Interviewer: The target is a HIRAN domain-containing protein from Methanobrevibacter smithii.

Its sequence is: MTIVGTSFQKQVQFKEGMKLKLVKEPDNSYDKDAIVVYVGSDKVGYVANSSKTNFSKSSMASELKNLPKISYAWYLTDYFDYHIAKLKWE

The starting antibody Fv is: VH: QVQLVQSGAEVKKPGASVKVSCKASGYTFTDLPIHWVRQAPGQGLEWMGRIFAGDGVTKYAPRLQDRVTMTRDTSTSTVYMELSSLRSEDTAVYYCARQGDTGDAGLLYWGQGTTVTVSS VL: DVVMTQSPLSLPVTLGQPASISCKSSQSLQLLDLVNALNWFQQRPGQSPRRLIYEASNRDSGVPDRFSGSGSGTDFTLKISRVEAEDVGVYYCMQVLKLPGTFGQGTRLEIK

Modelled complex:
Amino acid sequence: MTIVGTSFQKQVQFKEGMKLKLVKEPDNSYDKDAIVVYVGSDKVGYVANSSKTNFSKSSMASELKNLPKISYAWYLTDYFDYHIAKLKWE
Amino acid sequence: QVQLVQSGAEVKKPGASVKVSCKASGYTFTDLPIHWVRQAPGQGLEWMGRIFAGDGVTKYAPRLQDRVTMTRDTSTSTVYMELSSLRSEDTAVYYCARQGDTGDAGLLYWGQGTTVTVSS
Amino acid sequence: DVVMTQSPLSLPVTLGQPASISCKSSQSLQLLDLVNALNWFQQRPGQSPRRLIYEASNRDSGVPDRFSGSGSGTDFTLKISRVEAEDVGVYYCMQVLKLPGTFGQGTRLEIK
């Protein structure tokens, strides 16, 4: 998955293996598929839900509807302008 | 169609500043970053930095970060690159560029270029 | 910074013959097992760069199929199966894995 909107949130230096909390926001007025990304208690961004902002090899928020309301991901890498995380740390 | 249209050529003296504009059309301006790349005469390409058009957040090449400033105006879908304390080695063609449409990181769309000449 | 090294820097080619350009990076451009973060550009005299290849091997729309990209990790190749007169110009590779993005020195393709 690609993390977006990070500049409007608390500044976090992402590092490989950093645990991220994913929280669904079904009452989001802009996107009913919205998934918020946290580091600890700090909101750091959203899961991308546009083909324009999403890295082509990662899942968008609308493709992750089967996730529970609260789930976890792990920071994987920066890729140029993208912030990439995965749902399974292996 | 995605288009990036840049401002016209500039002639400057050493120590001055230059501000080049890049007007974007054909897509939602606030969705994507605009990058700047320059090319000195007879030389290769150098990445200068980029700005996210939606939030104005920038990242600059370390060699230029003390002298480069990028801004944007969302009402006109325009990005600006300003380079201060100009030197003769800053003589170059300056390009704005945007990533491709398929979620790739590369630079698919390019402006026509703006020639900046720094001479005493 | 990732250093990109192209060879040859000058490439005279007879019309209709193949051409091959090498690009080597100082570190792997492979993003896990997903993509190789390398672009190829063509710059015709007096023009802006034009992207030909993204992610090492994907040809952009409108790019003739005589252009192909290959390679992975640190070693990449751009091939032109049959050089045409319109192919004259300078070719650049660019890594897009890490900021700052970095380019090769360029390869000047000329018809001899």

Designer: Every structure and outcome here is computed, and none is measured.

Interviewer: Numbering sequentially along each chain, the first round is heavy L32Y. How does it fare?

Designer: It ranks lower than the start, which remains the incumbent. The swap replaces a CDR-H1 leucine with a larger aromatic side chain bearing a hydroxyl. Neither version is placed reliably on the target, so no contact explains the drop.

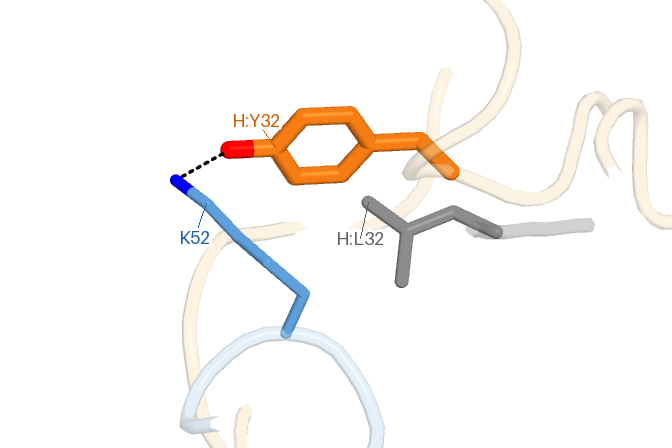
Heavy L32Y is shown with target Lys52, with the old side chain gray, the new one orange and the target residue blue. Only one of the repeated predictions is pictured each time, with dashes for its possible hydrogen bonds; only those that persist from model to model count as bonds in the text.

Interviewer: What does light L99S do?

Designer: Predicted affinity is about unchanged. Serine removes most of a hydrophobic side chain from CDR-L3 and offers a small polar group instead. With no dependable model of either complex, I cannot say whether any packing is lost, and the leucine stays.

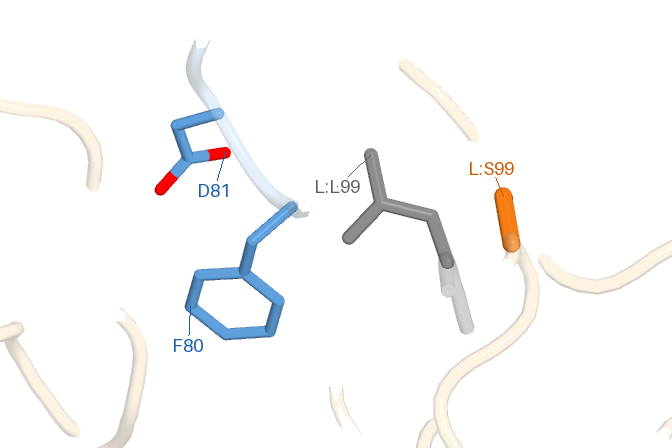
Light L99S is shown with target Phe80 and Asp81.

Interviewer: And light L32R, in CDR-L1?

Designer: It ranks about level with the incumbent and is not kept. Arginine brings length and a positive charge where leucine is neutral, but the binding geometry is uncertain before and after, so no partner for that charge can be identified.

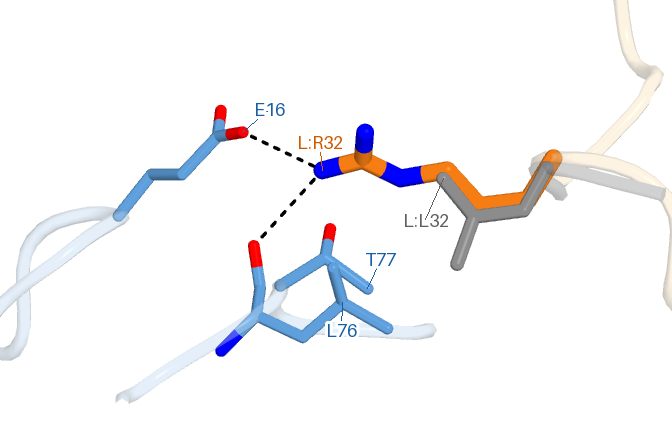
Light L32R appears with target Glu16, Leu76 and Thr77.

Interviewer: What about light V35M, in the same loop?

Designer: It is expected to bind about as well as the incumbent. Methionine is longer and more flexible than the branched valine, while still hydrophobic. Neither design settles into a trustworthy position on the target, and valine is retained.

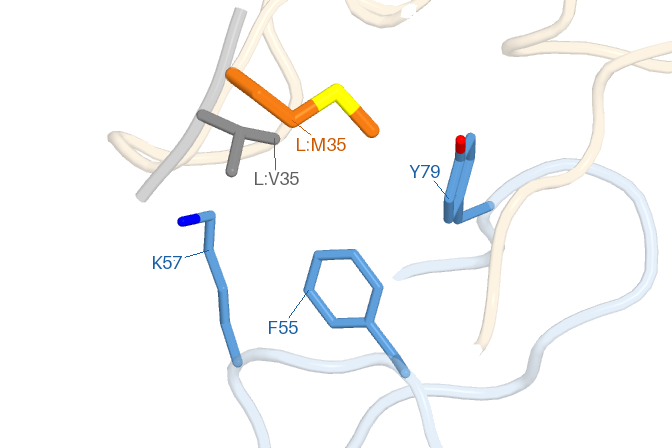
Light V35M is drawn with target Phe55, Lys57 and Tyr79.

Interviewer: How does light L99M compare?

Designer: The ranking hardly moves. This is a conservative swap between hydrophobic side chains of similar size, and the docking remains unresolved. Neither serine nor methionine separates itself from leucine at this CDR-L3 position, so the incumbent stands.

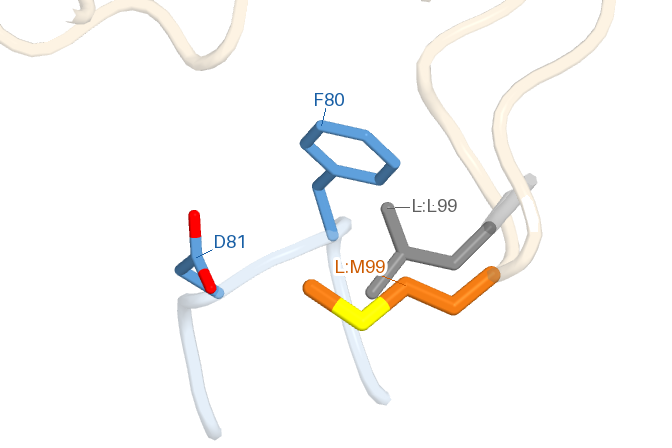
Light L99M is shown with target Phe80 and Asp81.

Interviewer: What happens with light L97F?

Designer: It is neither a better nor a poorer predicted binder, and it is set aside. Phenylalanine gives CDR-L3 a flat ring with more surface than leucine, but both models are too uncertain to show what either side chain meets.

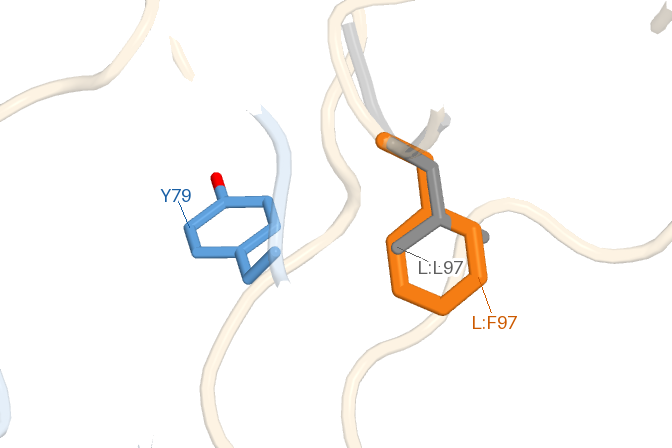
Light L97F appears with target Tyr79.

Interviewer: And heavy H35N?

Designer: Predicted affinity stays much the same. Asparagine can donate and accept hydrogen bonds, as histidine can, but it is smaller and has no ring. No reliable contacts are available for either residue at this CDR-H1 position, and histidine stays.

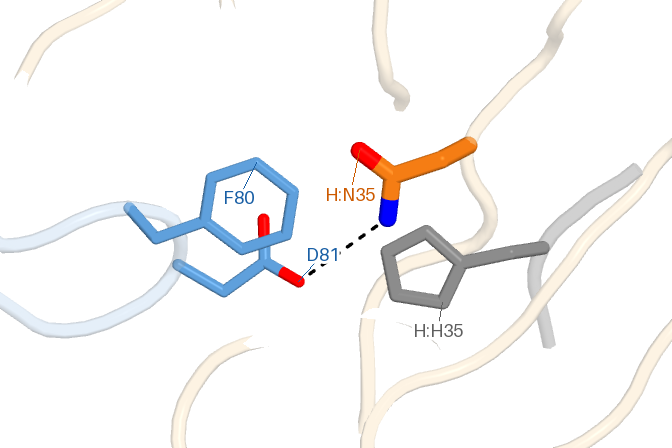
Heavy H35N is drawn with target Phe80 and Asp81.

Interviewer: Where does light L97I land?

Designer: It ranks alongside the incumbent without replacing it. Isoleucine keeps leucine's size and hydrophobicity while moving the branch closer to the backbone. That modest change of shape in CDR-L3 leaves the placement on the target undetermined.

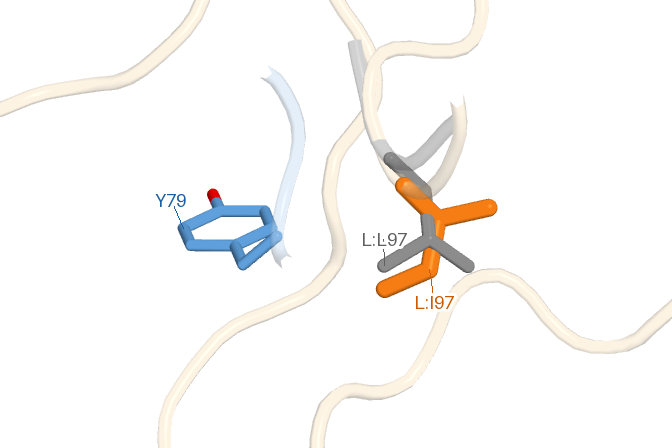
Light L97I is shown with target Tyr79.

Interviewer: What comes of light V35E?

Designer: Predicted affinity decreases, and the swap is dropped. Since methionine is tolerated at this CDR-L1 position, glutamate's negative charge is a likelier cause than its length. That is only an inference, because neither complex is modelled firmly enough to reveal the residue's surroundings.

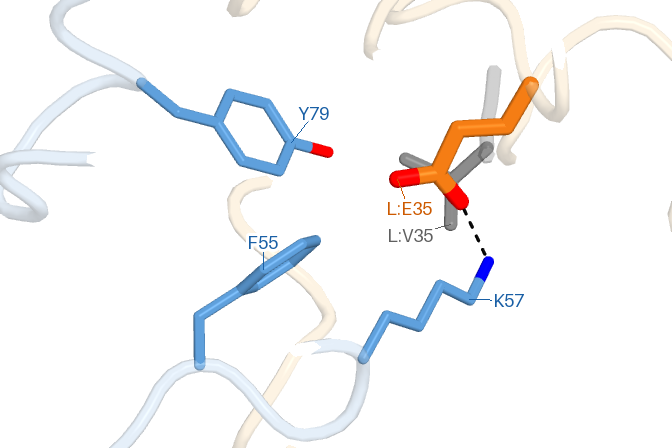
Light V35E appears with target Phe55, Lys57 and Tyr79.

Interviewer: How about light L32F?

Designer: It ranks about the same as the incumbent. The leucine version has no reliable placement, whereas the phenylalanine is modelled against target Leu76 and Thr77, in a strand. A ring suits their nonpolar surfaces, but a plausible contact need not improve the ranking, and this one is not carried forward.

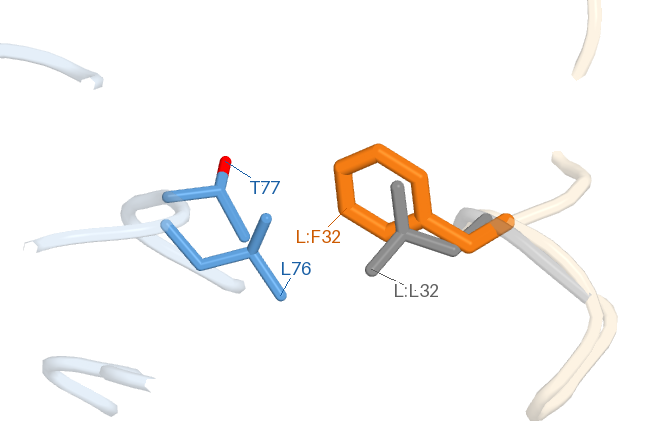
Light L32F is drawn with target Leu76 and Thr77.

Interviewer: What does heavy G103L do in CDR-H3?

Designer: It gives a poorer predicted binder, so glycine stays. Leucine adds bulk and rules out some backbone shapes open to glycine. Either could matter in a loop, though the uncertain docking of both designs leaves the cause open.

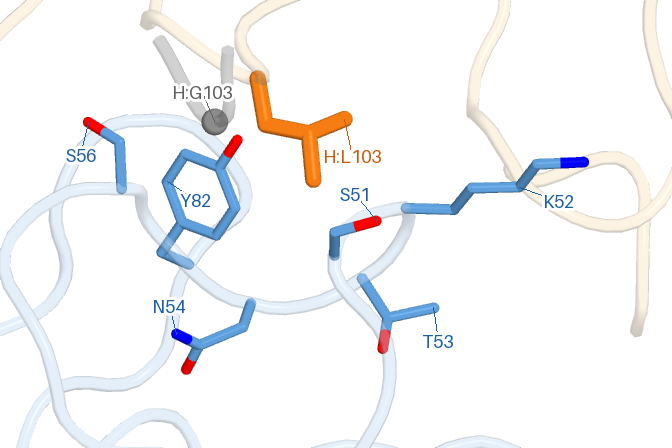
Heavy G103L is shown with target Ser51, Lys52, Thr53, Asn54, Ser56 and Tyr82.

Interviewer: And heavy L32Q?

Designer: Expected binding is essentially unchanged, and the incumbent holds. Again there are no dependable contacts to compare. Polar glutamine is tolerated where tyrosine ranks lower, which suggests that this CDR-H1 position is more sensitive to a bulky ring than to polarity.

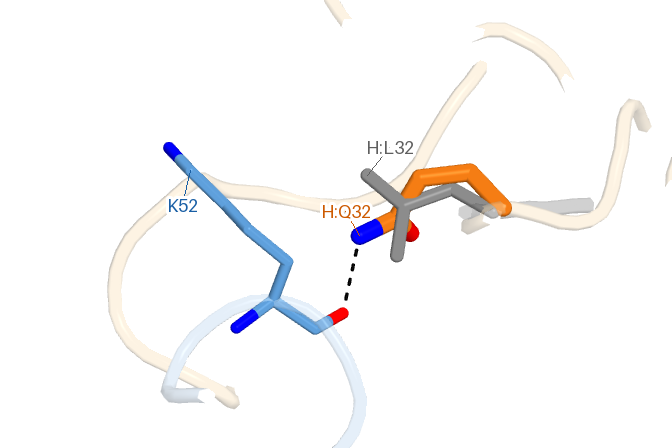
Heavy L32Q appears with target Lys52.

Interviewer: What happens with heavy D55G?

Designer: It is a far better predicted binder and becomes the incumbent. With aspartate at this CDR-H2 position, the antibody has no convincing placement. With glycine it has one, in which the backbone of heavy Gly55 forms a hydrogen bond to target Ser7, in a helix.

Removing the side chain may let the loop approach that helix, relieve an unfavorable charge, or permit a turn that aspartate makes less easily. This single swap cannot distinguish those explanations, but it shows that a residue can make an interface contact with no side chain at all.

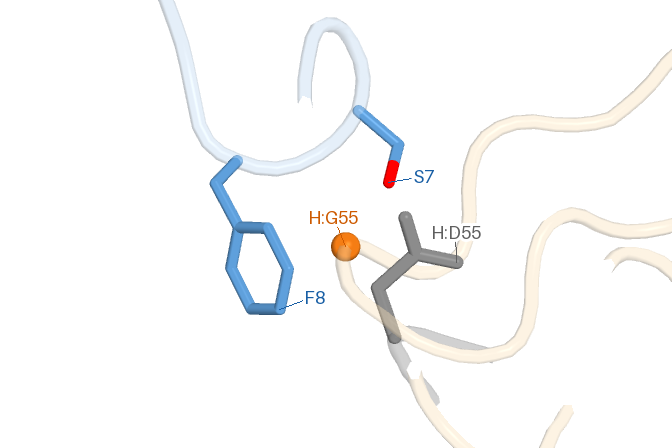
Heavy D55G is drawn with target Ser7 and Phe8.

Interviewer: On that background, how does heavy P33F fare?

Designer: It ranks lower, and proline is retained. Both residues lie against target Asp81 from CDR-H1, so the contact changes are elsewhere. Heavy Arg50 and Gln99 gain hydrogen bonds to the backbones of target Phe80 and Lys52, respectively, and heavy Phe52 trades packing against target Asp81 for target Phe8.

Meanwhile, heavy Gly55 loses its bond to target Ser7, and light Met94 loses contact with target Phe80. Replacing a compact, rigid proline with a large aromatic residue seems to shift the interface in a way that the new bonds do not repay.

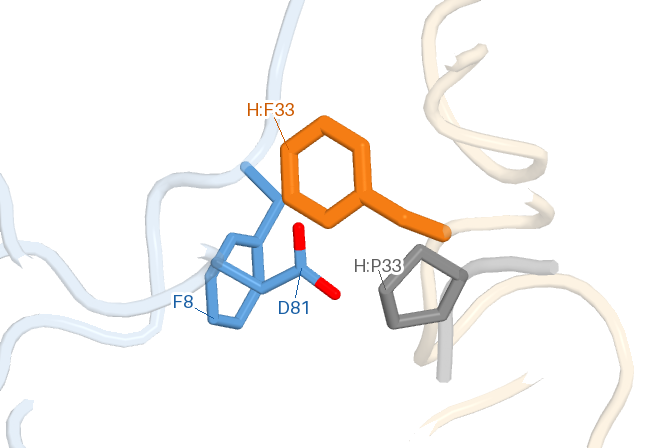
Heavy P33F is shown with target Phe8 and Asp81.

Interviewer: What about light L97W?

Designer: Predicted affinity increases, and the swap joins heavy D55G in the incumbent. Like leucine, tryptophan rests against target Tyr79 and makes a backbone-to-backbone hydrogen bond with target Phe80. The new contacts belong to its neighbor, light Lys98, which hydrogen-bonds to target Thr77 and the backbone of target Asp78.

The broad indole ring may cover the tyrosine better or adjust the position of CDR-L3. Phenylalanine and isoleucine make little difference here, but those rounds lack heavy Gly55, so they do not establish that only tryptophan can help.

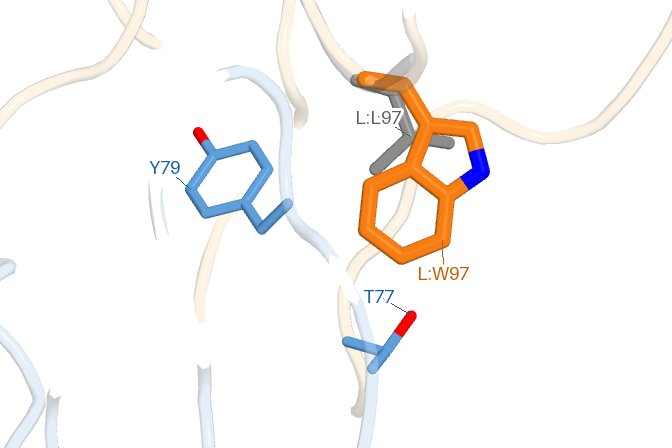
Light L97W appears with target Thr77 and Tyr79.

Interviewer: How does heavy G106L turn out?

Designer: It is expected to be a much weaker binder and is discarded. The CDR-H3 glycine only grazes target Phe80, while leucine presses against it, as heavy Trp47 now does too. Heavy Leu32 also gains contact with target Lys52, and heavy Asp104 a hydrogen bond to target Ser56.

However, CDR-H1 loses the packing of heavy Asp31 with target Thr53, heavy Pro33 with target Asp81, and heavy His35 with target Phe80. My inference is that the added bulk displaces target Phe80 from a better fit. Apparent room beside a glycine is not always worth filling.

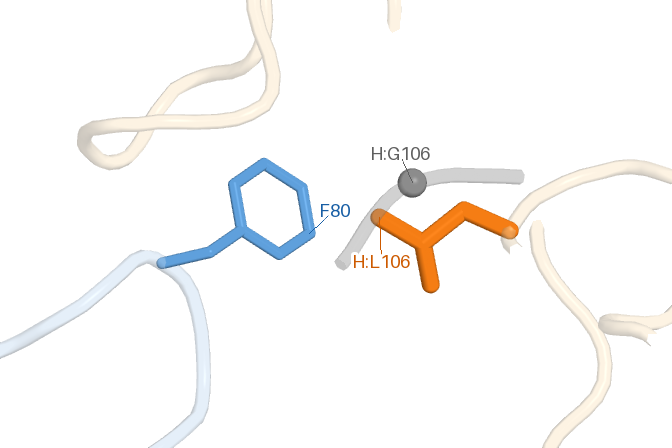
Heavy G106L is drawn with target Phe80.

Interviewer: And heavy D104Q?

Designer: It ranks higher and becomes the incumbent. This CDR-H3 position keeps its backbone hydrogen bond to target Tyr82, and glutamine adds a hydrogen bond to target Ser56. A longer, neutral amide may reach that loop serine while avoiding the cost of partly burying a charge.

Elsewhere, light Leu32 loses contact with target Leu76, and light Lys98 loses its bonds to target Thr77 and Asp78. The design improves regardless, which suggests that those contacts are dispensable.

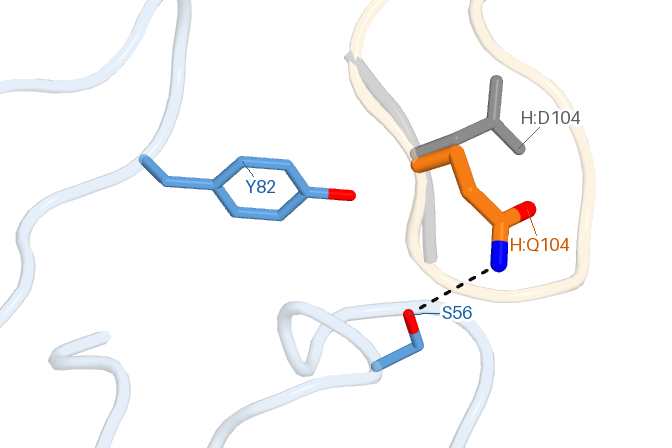
Heavy D104Q is shown with target Ser56 and Tyr82.

Interviewer: Which design is best overall?

Designer: The one carrying heavy D55G + light L97W + heavy D104Q. It ranks far higher than the start, although its predicted interface is only moderately confident.

Its sequence is: VH: QVQLVQSGAEVKKPGASVKVSCKASGYTFTDLPIHWVRQAPGQGLEWMGRIFAGGGVTKYAPRLQDRVTMTRDTSTSTVYMELSSLRSEDTAVYYCARQGDTGQAGLLYWGQGTTVTVSS VL: DVVMTQSPLSLPVTLGQPASISCKSSQSLQLLDLVNALNWFQQRPGQSPRRLIYEASNRDSGVPDRFSGSGSGTDFTLKISRVEAEDVGVYYCMQVWKLPGTFGQGTRLEIK

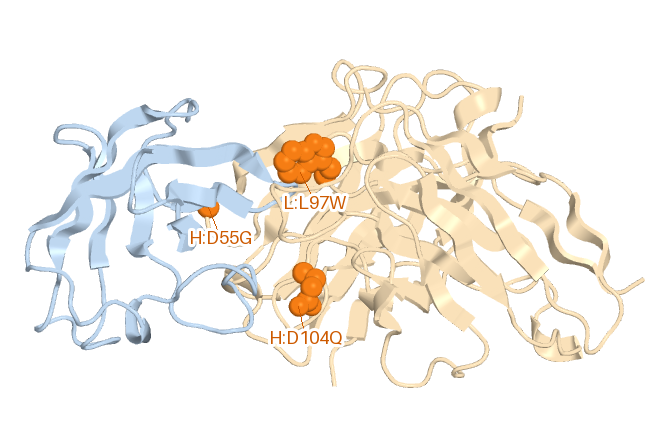
The whole final complex is shown with the target pale blue, the binder pale orange and the side chains that differ from the start as orange spheres.

Interviewer: What does this target want from a binder?

Designer: The predictions favor hydrophobic cover for its aromatic residues. Target Tyr79 meets light Leu31, Val35, Ala37 and Trp97, along with heavy Ala105. Target Phe80 sits among light Met94, Val96 and Leu99 and heavy His35 and Ala105. Light Leu31 and Val35 also cover target Phe55.

Beside that patch, the model favors specific polar partners. Target Asp81 takes a salt bridge from heavy Arg50 and a hydrogen bond from heavy His35, with heavy Pro33 and Phe52 packed against it. Heavy Gln99, Gly103 and Gln104 all hydrogen-bond to target Tyr82, and the latter two to target Ser56. Many of these positions are untested, so their roles rest on the model alone.

The best-supported choices are glycine at heavy 55 beside target Ser7, tryptophan at light 97 against target Tyr79, and a neutral amide at heavy 104. The predictions disfavor the aromatic swaps at heavy 32 and 33, a negative charge at light 35, and leucine in place of heavy Gly103 or, above all, heavy Gly106. They favor keeping those CDR-H3 positions small while the light chain supplies most of the hydrophobic surface.